# Pairing a minibinder with an exposed strand of a DUF2493 protein

An exposed β-strand poses a particular chemical problem: its backbone offers hydrogen bonds, but a partner must also accommodate the charged and hydrophobic side chains around it. The target here, a DUF2493 domain-containing protein from Hyphomicrobiales, presented such a site to a 71-residue minibinder.

Target sequence: MRVIVCGSGHADYSHLVAFELTQLHKRQPIRVLAHGGGQGVCAAAEEWARLNAVSVVRYPPNWVRLGKKAEAMRNEFMLEDSRPDMVIAFPGGDCTADLVRRALGHRLAVYSVPARDVPQQSRVVQIRKASARQAA

Starting binder: MSEHEKLIDELEELAKTHEYSVILFSQVRRSRKLIGDPEKEEIAKARLRKTRSAIKNGEPFFIQVPSFFYN

This is the structural model for those sequences.
């Protein structure tokens, strides 16, 4: 499966990103992970991909040439070029909303992850097999 | 035939036999459009060499798409 990941460049959702990608990967193995670059969600997704031996394609904005249009132009190109099977969208701002809107316009499946209260340490049990709970 | 053209042809052949063919063919197509632009060809060559190496070693690839593709 080819998946686009998007979300906040500022908020620390690294545990949520790892949890959701792991669950998705179990249901349908992710072969290629595409993202727009930057910090936050995209960085966490790329680190998850590295740990899980998943290939990565990064699409940075062309700020120098495109200025205010850089992220929107990158979003449209990324959707066309990566030919994803779906988009997984973590909580984010206007750029994330723009990508989701374009993905829906292309009739792509979009999973919008809610800003869940997923306590990283108390959720370890829920992310992995129950027997590992006592080894932690 | 230039080094860039040889890299493109080699990556295209590798793409025919790999499960990631959709992504790799997209990169091949984009790189062919750069032929005749020496500055952009050098950027593309470095990227294609890294991609080829990962595929030949049976490793996950990492591709940063040059942003001049979506001007």
């Amino acid at each position: 499966m080819r998946v686009i990941v998007c979300g906040s460049g500022h908020a620390d959702y690294s545990h949520l990103v790892a949890f959701e990608l792991t669950q998705l990967h179990k249901r349908q193995p992710i072969r290629v992970l595409a993202h727009g670059g930057g910090q936050g969600v995209c960085a966490a997704a790329e680190e998850w991909a590295r740990l899980n031996a998943v290939s990565v394609v990064r699409y940075p904005p062309n700020w120098v040439r495109l200025g205010k249009k850089a992220e929107a132009m990158r979003n449209e190109f990324m959707l066309e070029d990566s030919r994803p099977d779906m988009v997984i969208a973590f909580p984010g701002g206007d750029c994330t909303a723009d990508l989701v809107r374009r993905a829906l316009g292309h009739r792509l499946a979009v999973y919008s992850v809610p800003a869940r209260d997923v306590p990283q340490q108390s959720r370890v049990v829920q992310i992995r097999k129950a027997s590992a709970r006592q080894a932690a | 035939m230039s080094e860039h053209e040889k890299l493109i042809d080699e990556l295209e052949e590798l793409a025919k036999t790999h499960e990631y063919s959709v992504i790799l063919f997209s990169q091949v197509r984009r790189s062919r459009k750069l032929i005749g632009d020496p500055e952009k060809e050098e950027i593309a060559k470095a990227r294609l060499r890294k991609t080829r190496s990962a595929i030949k070693n049976g490793e996950p690839f990492f591709i940063q798409v040059p942003s001049f593709f979506y001007n």

All structures and effects on binding were computed from predictions of the interface, and none was measured. Each design was made from, and compared with, the best design so far. Target residues are identified as such, and all others belong to the binder.

## The paired strand and the loop beyond it

Predicted binding strength for the F61L/F62D variant seemed higher than for the starting design. L61 kept the old backbone hydrogen bonds to target S55 and V56. F62 had rested against target E46, V56 and R58, whereas aspartate formed a salt bridge with that arginine. This charge pairing may have outweighed repulsion from target E46, although neither substitution was tested alone. Both were carried forward.

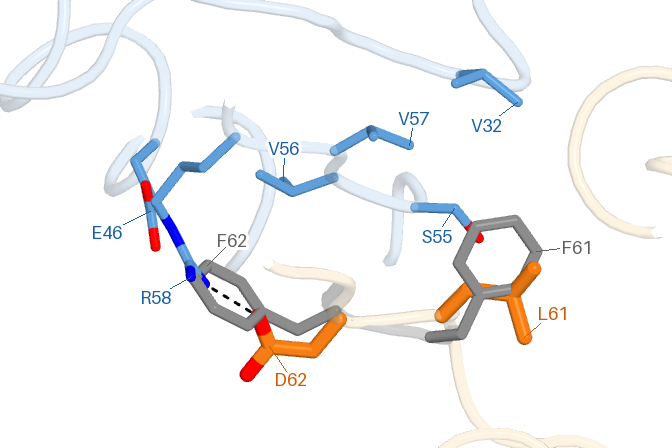
F61L/F62D near target E46, S55, V56 and R58, with old side chains gray, new ones orange and target residues blue. In every panel, a dashed line is a polar contact in that particular model; some don't hold up in repeat predictions, and the text doesn't count them.

Modelled binding after V65S/S67V was tentatively reduced. V65 had touched target Y59 and shared a backbone hydrogen bond with target R58; serine lost both and met target F77 as the binder shifted. Position 67 moved from target N62 to R65. Weaker pairing at the end of the strand was a plausible cause.

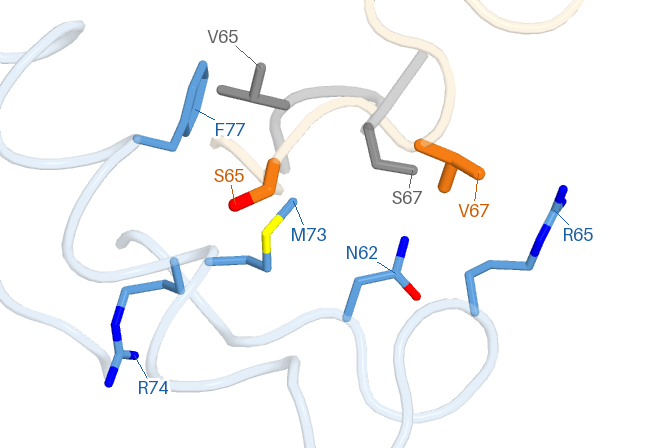
V65S/S67V near target N62, R65 and F77, with the old binder laid onto the new pose.

Computed affinity following V65M turned out about the same. Methionine preserved the backbone bond to target R58 and the contact with target Y59, and also reached target F77. A longer hydrophobic side chain apparently fitted without adding much, and valine stayed.

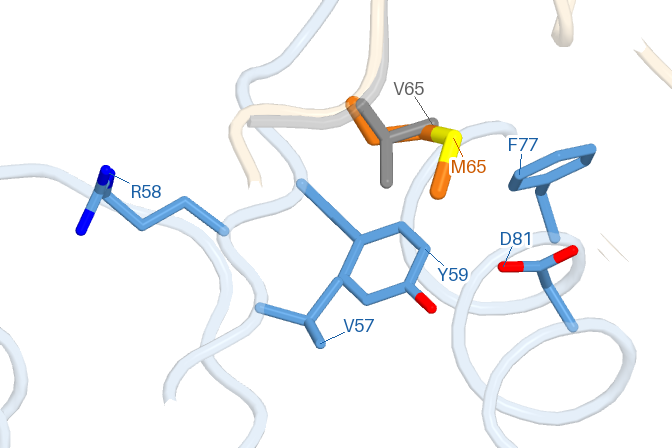
V65M beside target R58, Y59 and F77.

## The helix and the strand's hydrophobic face

The binder was altered by E19W/S26H, and its predicted grip loosened greatly. Tryptophan replaced a salt bridge to target R31 with packing against target R31 and V32, while neighbouring Y20 lost its contacts there and at target S55. Histidine gave up serine's hydrogen bond to target D81 and lay against target R83. Either larger side chain could have disturbed the local fit.

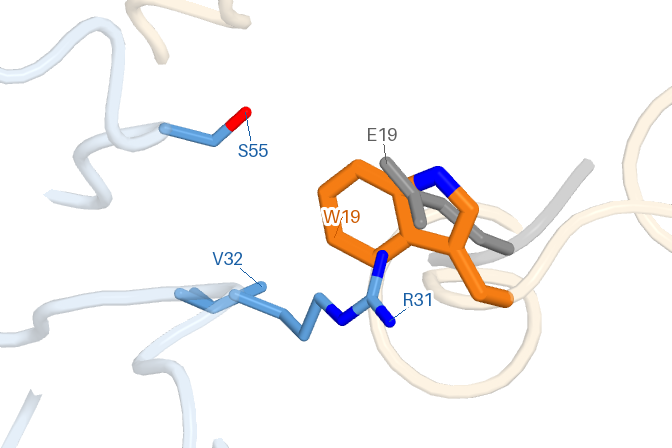
E19W beside target R31, V32 and S55.

Predicted binding strength for I63Y seemed lower than for the best design so far. The backbone bonds to target V56 and R58 survived, but tyrosine lost isoleucine's contact with target V57. This single substitution suggested that strand pairing also needed a well-fitting side chain against that valine.

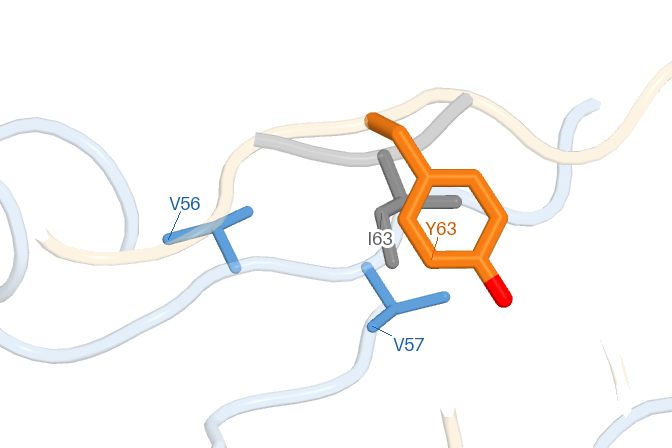
I63Y beside target V56 and V57.

## Around target F77

Computed binding after R30K/F69V was tentatively reduced. Arginine had formed salt bridges with target E80 and D81, while lysine, with its more compact charged group, kept only the latter. Both positions still touched target F77. Valine may have covered that ring less well than phenylalanine, but the two effects could not be separated.

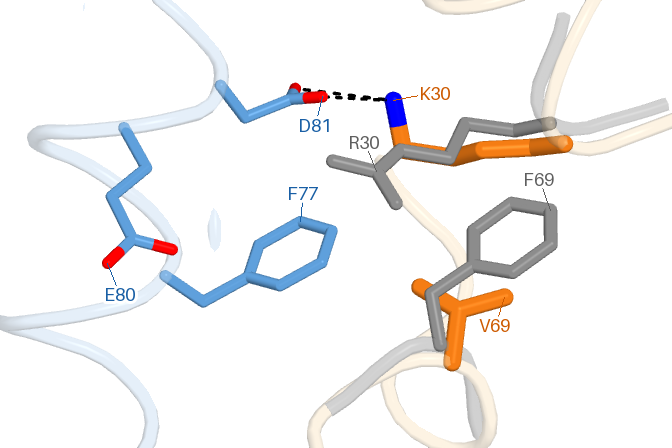
R30K/F69V beside target F77, E80 and D81.

Predicted affinity following F69H turned out higher. Histidine, a smaller and more polar ring, lay against target F77 as phenylalanine had. Elsewhere, S26 switched its hydrogen bond to the backbone of target D81, and R30 settled against that residue while losing its bridge to target E80. These contacts did not clearly explain the gain. F69H was carried forward.

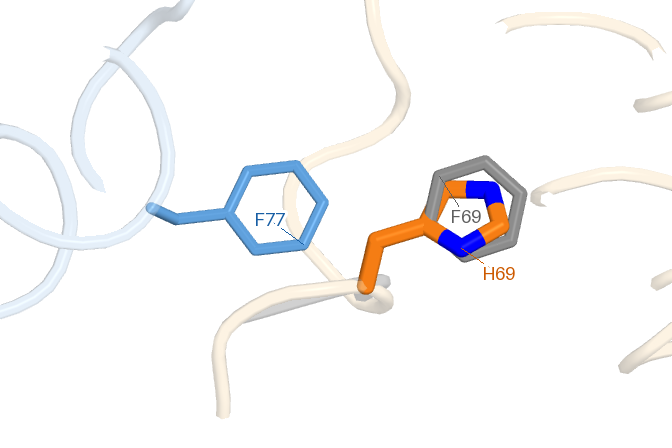
F69H beside target F77.

## The two flanks of the site

The substitutions Y20N/N71Q tightened the binder's modelled grip. In the best design so far, Y20 had touched only target R31. Asparagine contacted target R31 and V32 and made hydrogen bonds to the target's R31 backbone and S55. Q71 kept the previous contacts with target N62 and R65. The small amide at position 20 was thus the likelier contributor, though it was not isolated. Both substitutions were kept.

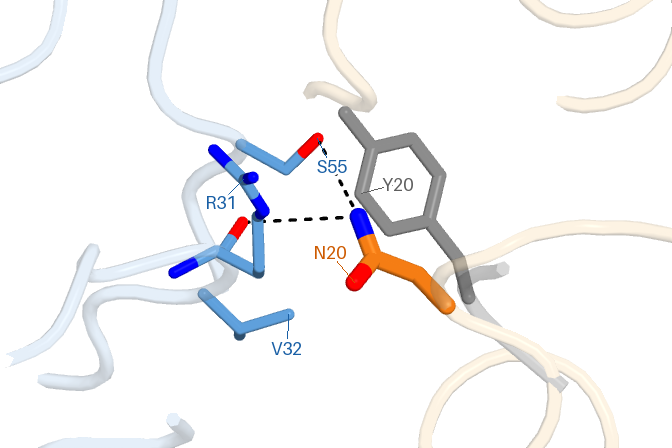
Y20N beside target R31, V32 and S55.

For I23F/Y70H, predicted binding strength seemed far lower than for the best design so far. Phenylalanine retained contacts with target V32, V57 and S82 and added target R2. Histidine kept the hydrogen bond to the backbone of target P60, but no longer packed against that proline or target Y59. R30 also lost its packing on target F77 and D81. Crowding at position 23, poorer coverage at position 70, or both could have been responsible.

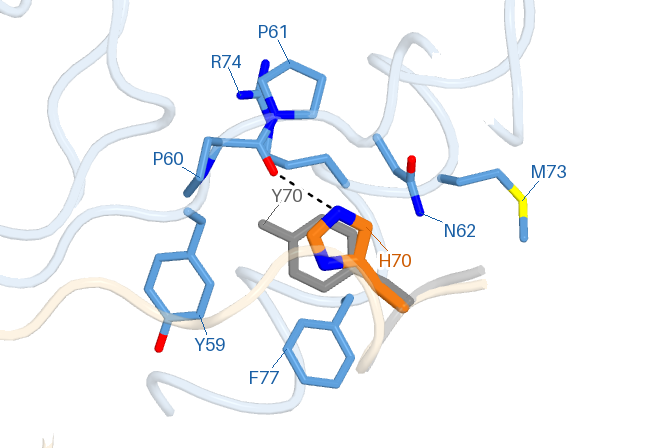
Y70H among target Y59, P60, R74 and F77.

Modelled binding after I23V was tentatively unchanged. Valine, one carbon smaller, lost touch with target S82 but still met target V32 and V57, suggesting that those hydrophobic contacts were sufficient. Isoleucine was retained.

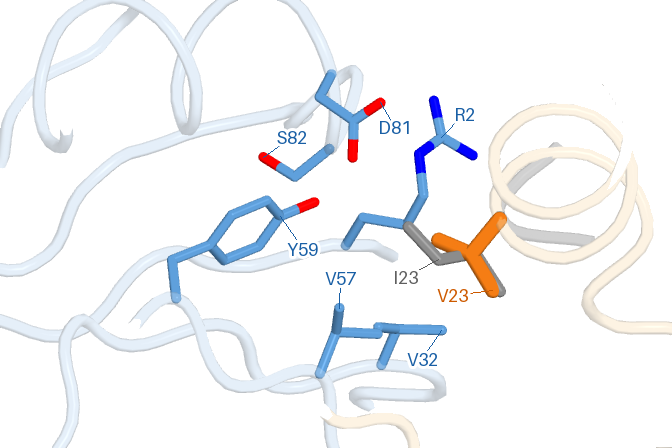
I23V near target V32, V57 and S82.

Computed affinity following Q64M/Y70M turned out roughly level. M64 stayed against target P60 but lost glutamine's hydrogen bond to target R58. M70 gave up tyrosine's contacts with target P60, kept target Y59, R74 and F77, and bonded through its backbone to target N62, while Q71 lost its contacts. A flexible hydrophobic chain could apparently stand in for the ring in this pairing. Neither substitution was kept.

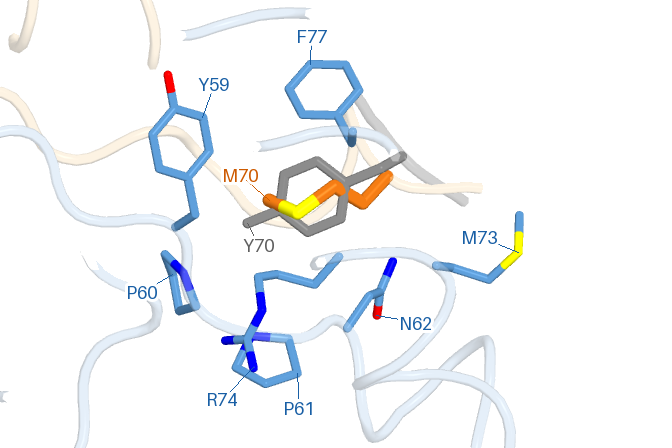
Y70M among target Y59, N62, R74 and F77.

The binder was altered by N20R/P60Y, which greatly loosened its predicted grip. Arginine lost asparagine's hydrogen bonds to target R31 and S55. Binder position 60 left target A53 for target E46, V56 and R58, and L61 gained a backbone bond to target R58. The binder had shifted, apparently sliding its strand out of the original register, meaning the alignment of residues across the paired strands.

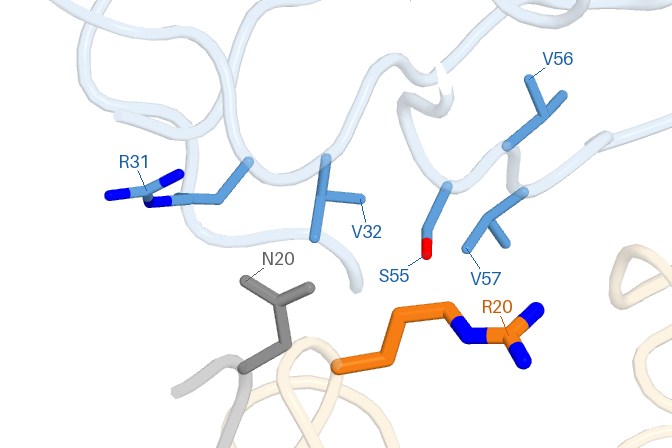
N20R near target V32, S55 and V57.

Expected binding strength for I23K/Q71Y seemed lower than for the best design so far. Lysine kept isoleucine's contacts and added a hydrogen bond to the backbone of target S82, but placing a charge beside target V32 and V57 probably cost favourable interactions with water. Tyrosine stayed against target R65 and traded a hydrogen bond to target N62 for contact with target L66, which may also have mattered.

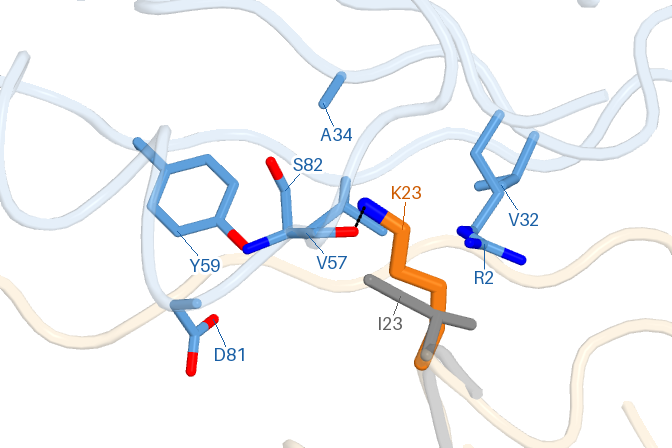
I23K near target V32, V57 and S82.

Predicted binding after E19D was tentatively unchanged. The shorter aspartate lost the salt bridge to target R31 and found no lasting partner. That bridge therefore seemed to contribute little, as is common for ion pairs exposed to water. Glutamate stayed.

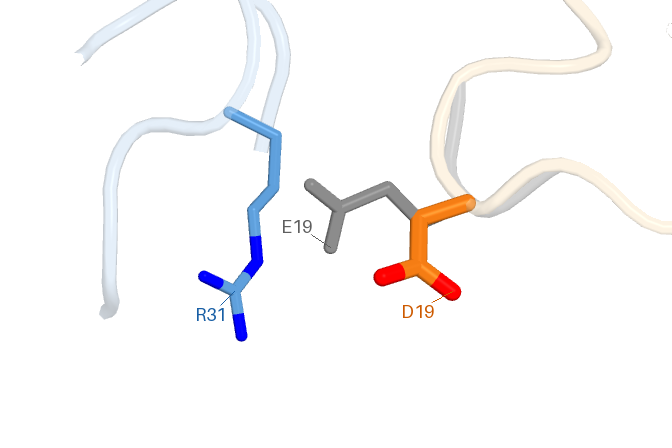
E19D near target R31.

## The strand and the loop leading into it

Computed affinity following D62Q/I63Q turned out far lower. The substitutions removed the charge that had paired with target R58 and the hydrophobic side chain that had met target V57. The binder could not be placed reliably, so no new contacts could be assigned. Losing both features may have undermined the strand pairing.

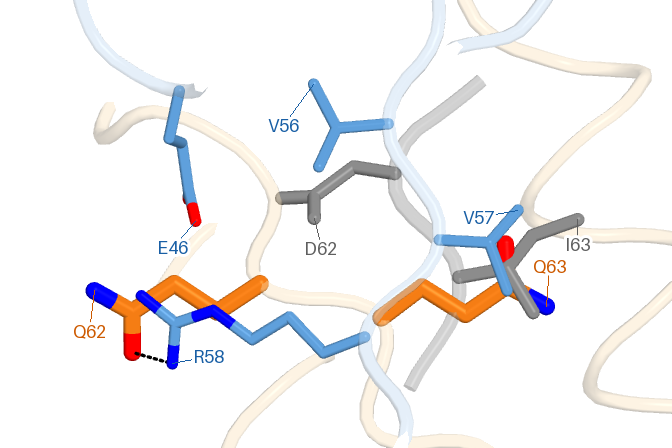
D62Q/I63Q with target E46, V56, V57 and R58.

With P60H/I63N, the binder's modelled grip loosened greatly. Histidine moved from proline's place at target A53 to target E46, V56 and R58. Asparagine left target V56 and V57 for target Y59 and D81, although it kept a backbone bond to target R58. As the binder shifted, E19 and N20 lost hold of target R31. Either substitution might have let the strand slip.

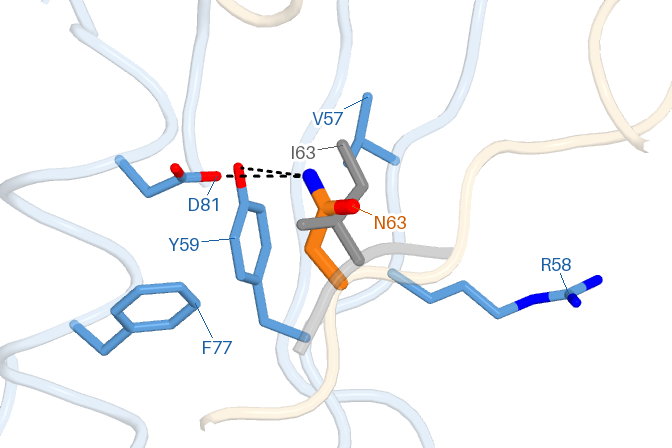
I63N near target R58, Y59 and D81, with the old binder laid onto the new pose.

Predicted binding strength for N20L/P60R seemed level with the best design so far. Leucine kept contact with target R31 and V32 but lost asparagine's hydrogen bonds. Arginine remained at target A53, reached target R50 and V54, and bonded to the latter's backbone. Gains at one position may have offset losses at the other, and neither substitution was kept.

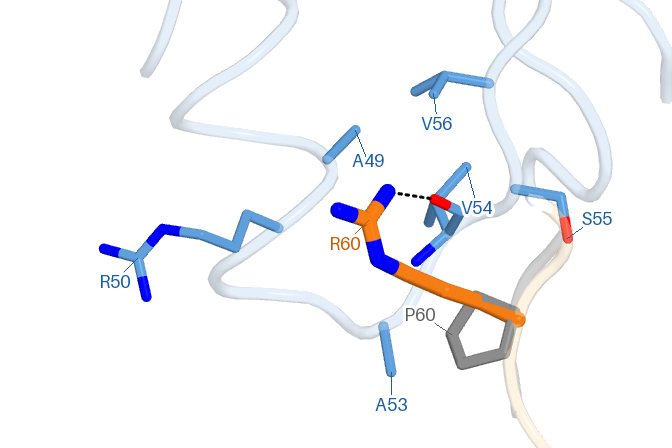
P60R beside target R50, A53 and V54.

Computed binding after P60I/Y70H appeared sharply reduced. Isoleucine left target A53 for target E46, V56 and R58 as the binder shifted. Histidine held none of tyrosine's contacts, and at the opposite flank E19 and N20 parted from target R31. Disruption of both flanks probably accounted for the loss, though neither substitution could be singled out.

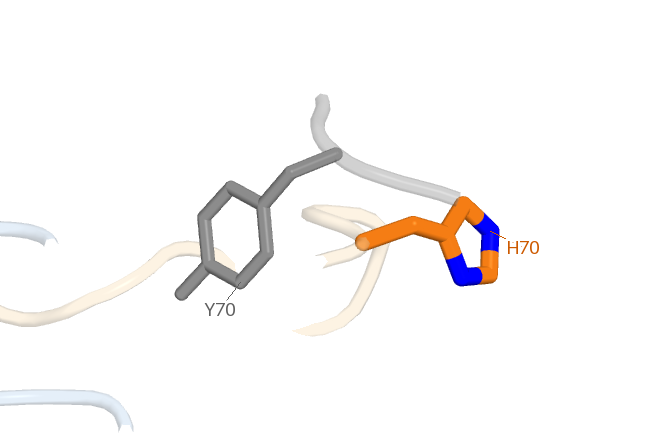
Y70H with the old binder laid onto the new pose and no target residue close enough to be drawn.

## The whole interface

The best design overall came from the Y20N/N71Q step and carried Y20N/F61L/F62D/F69H/N71Q. It was predicted to bind far better than the start, with a confidently modelled interface.

Final binder: MSEHEKLIDELEELAKTHENSVILFSQVRRSRKLIGDPEKEEIAKARLRKTRSAIKNGEPLDIQVPSFHYQ

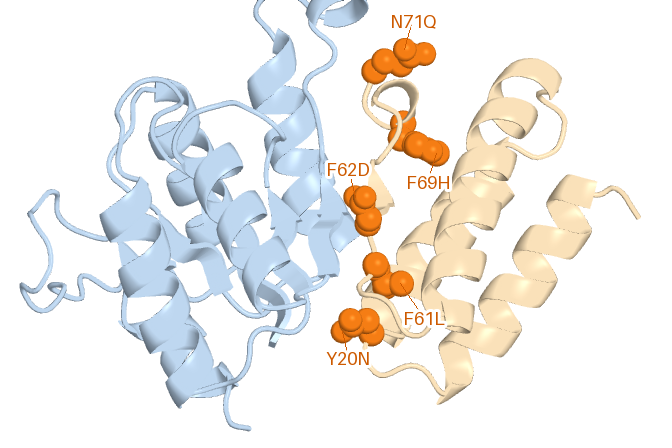
The final complex, with the target pale blue, the binder pale orange and side chains that differ from the start as orange spheres.

The predictions favoured a binder whose residues 61 to 65 paired through their backbone with target S55 to R58. Within that stretch, they favoured isoleucine at 63 against target V57, valine or methionine at 65 against target Y59, and leucine at 61 together with aspartate at 62 facing target R58.

On one flank, the favoured side chains were a small hydrogen-bonding amide at 20 and a branched aliphatic group at 23, with S26 and R30 engaging target D81. On the other, histidine at 69 was preferred to phenylalanine against target F77, and position 70 was best served by a side chain reaching target Y59, as tyrosine and methionine did. The salt bridge from position 19 appeared dispensable.

The predictions disfavoured tyrosine at 63. On the less certain evidence of paired substitutions, they also argued against polar amides at 63, serine at 65, phenylalanine or lysine at 23, and histidine at 70. At binder position 60, designs with proline or arginine kept the contact with target A53, whereas those with tyrosine, histidine or isoleucine shifted and fared far worse. The favoured binder held its strand in register with both flanks in contact.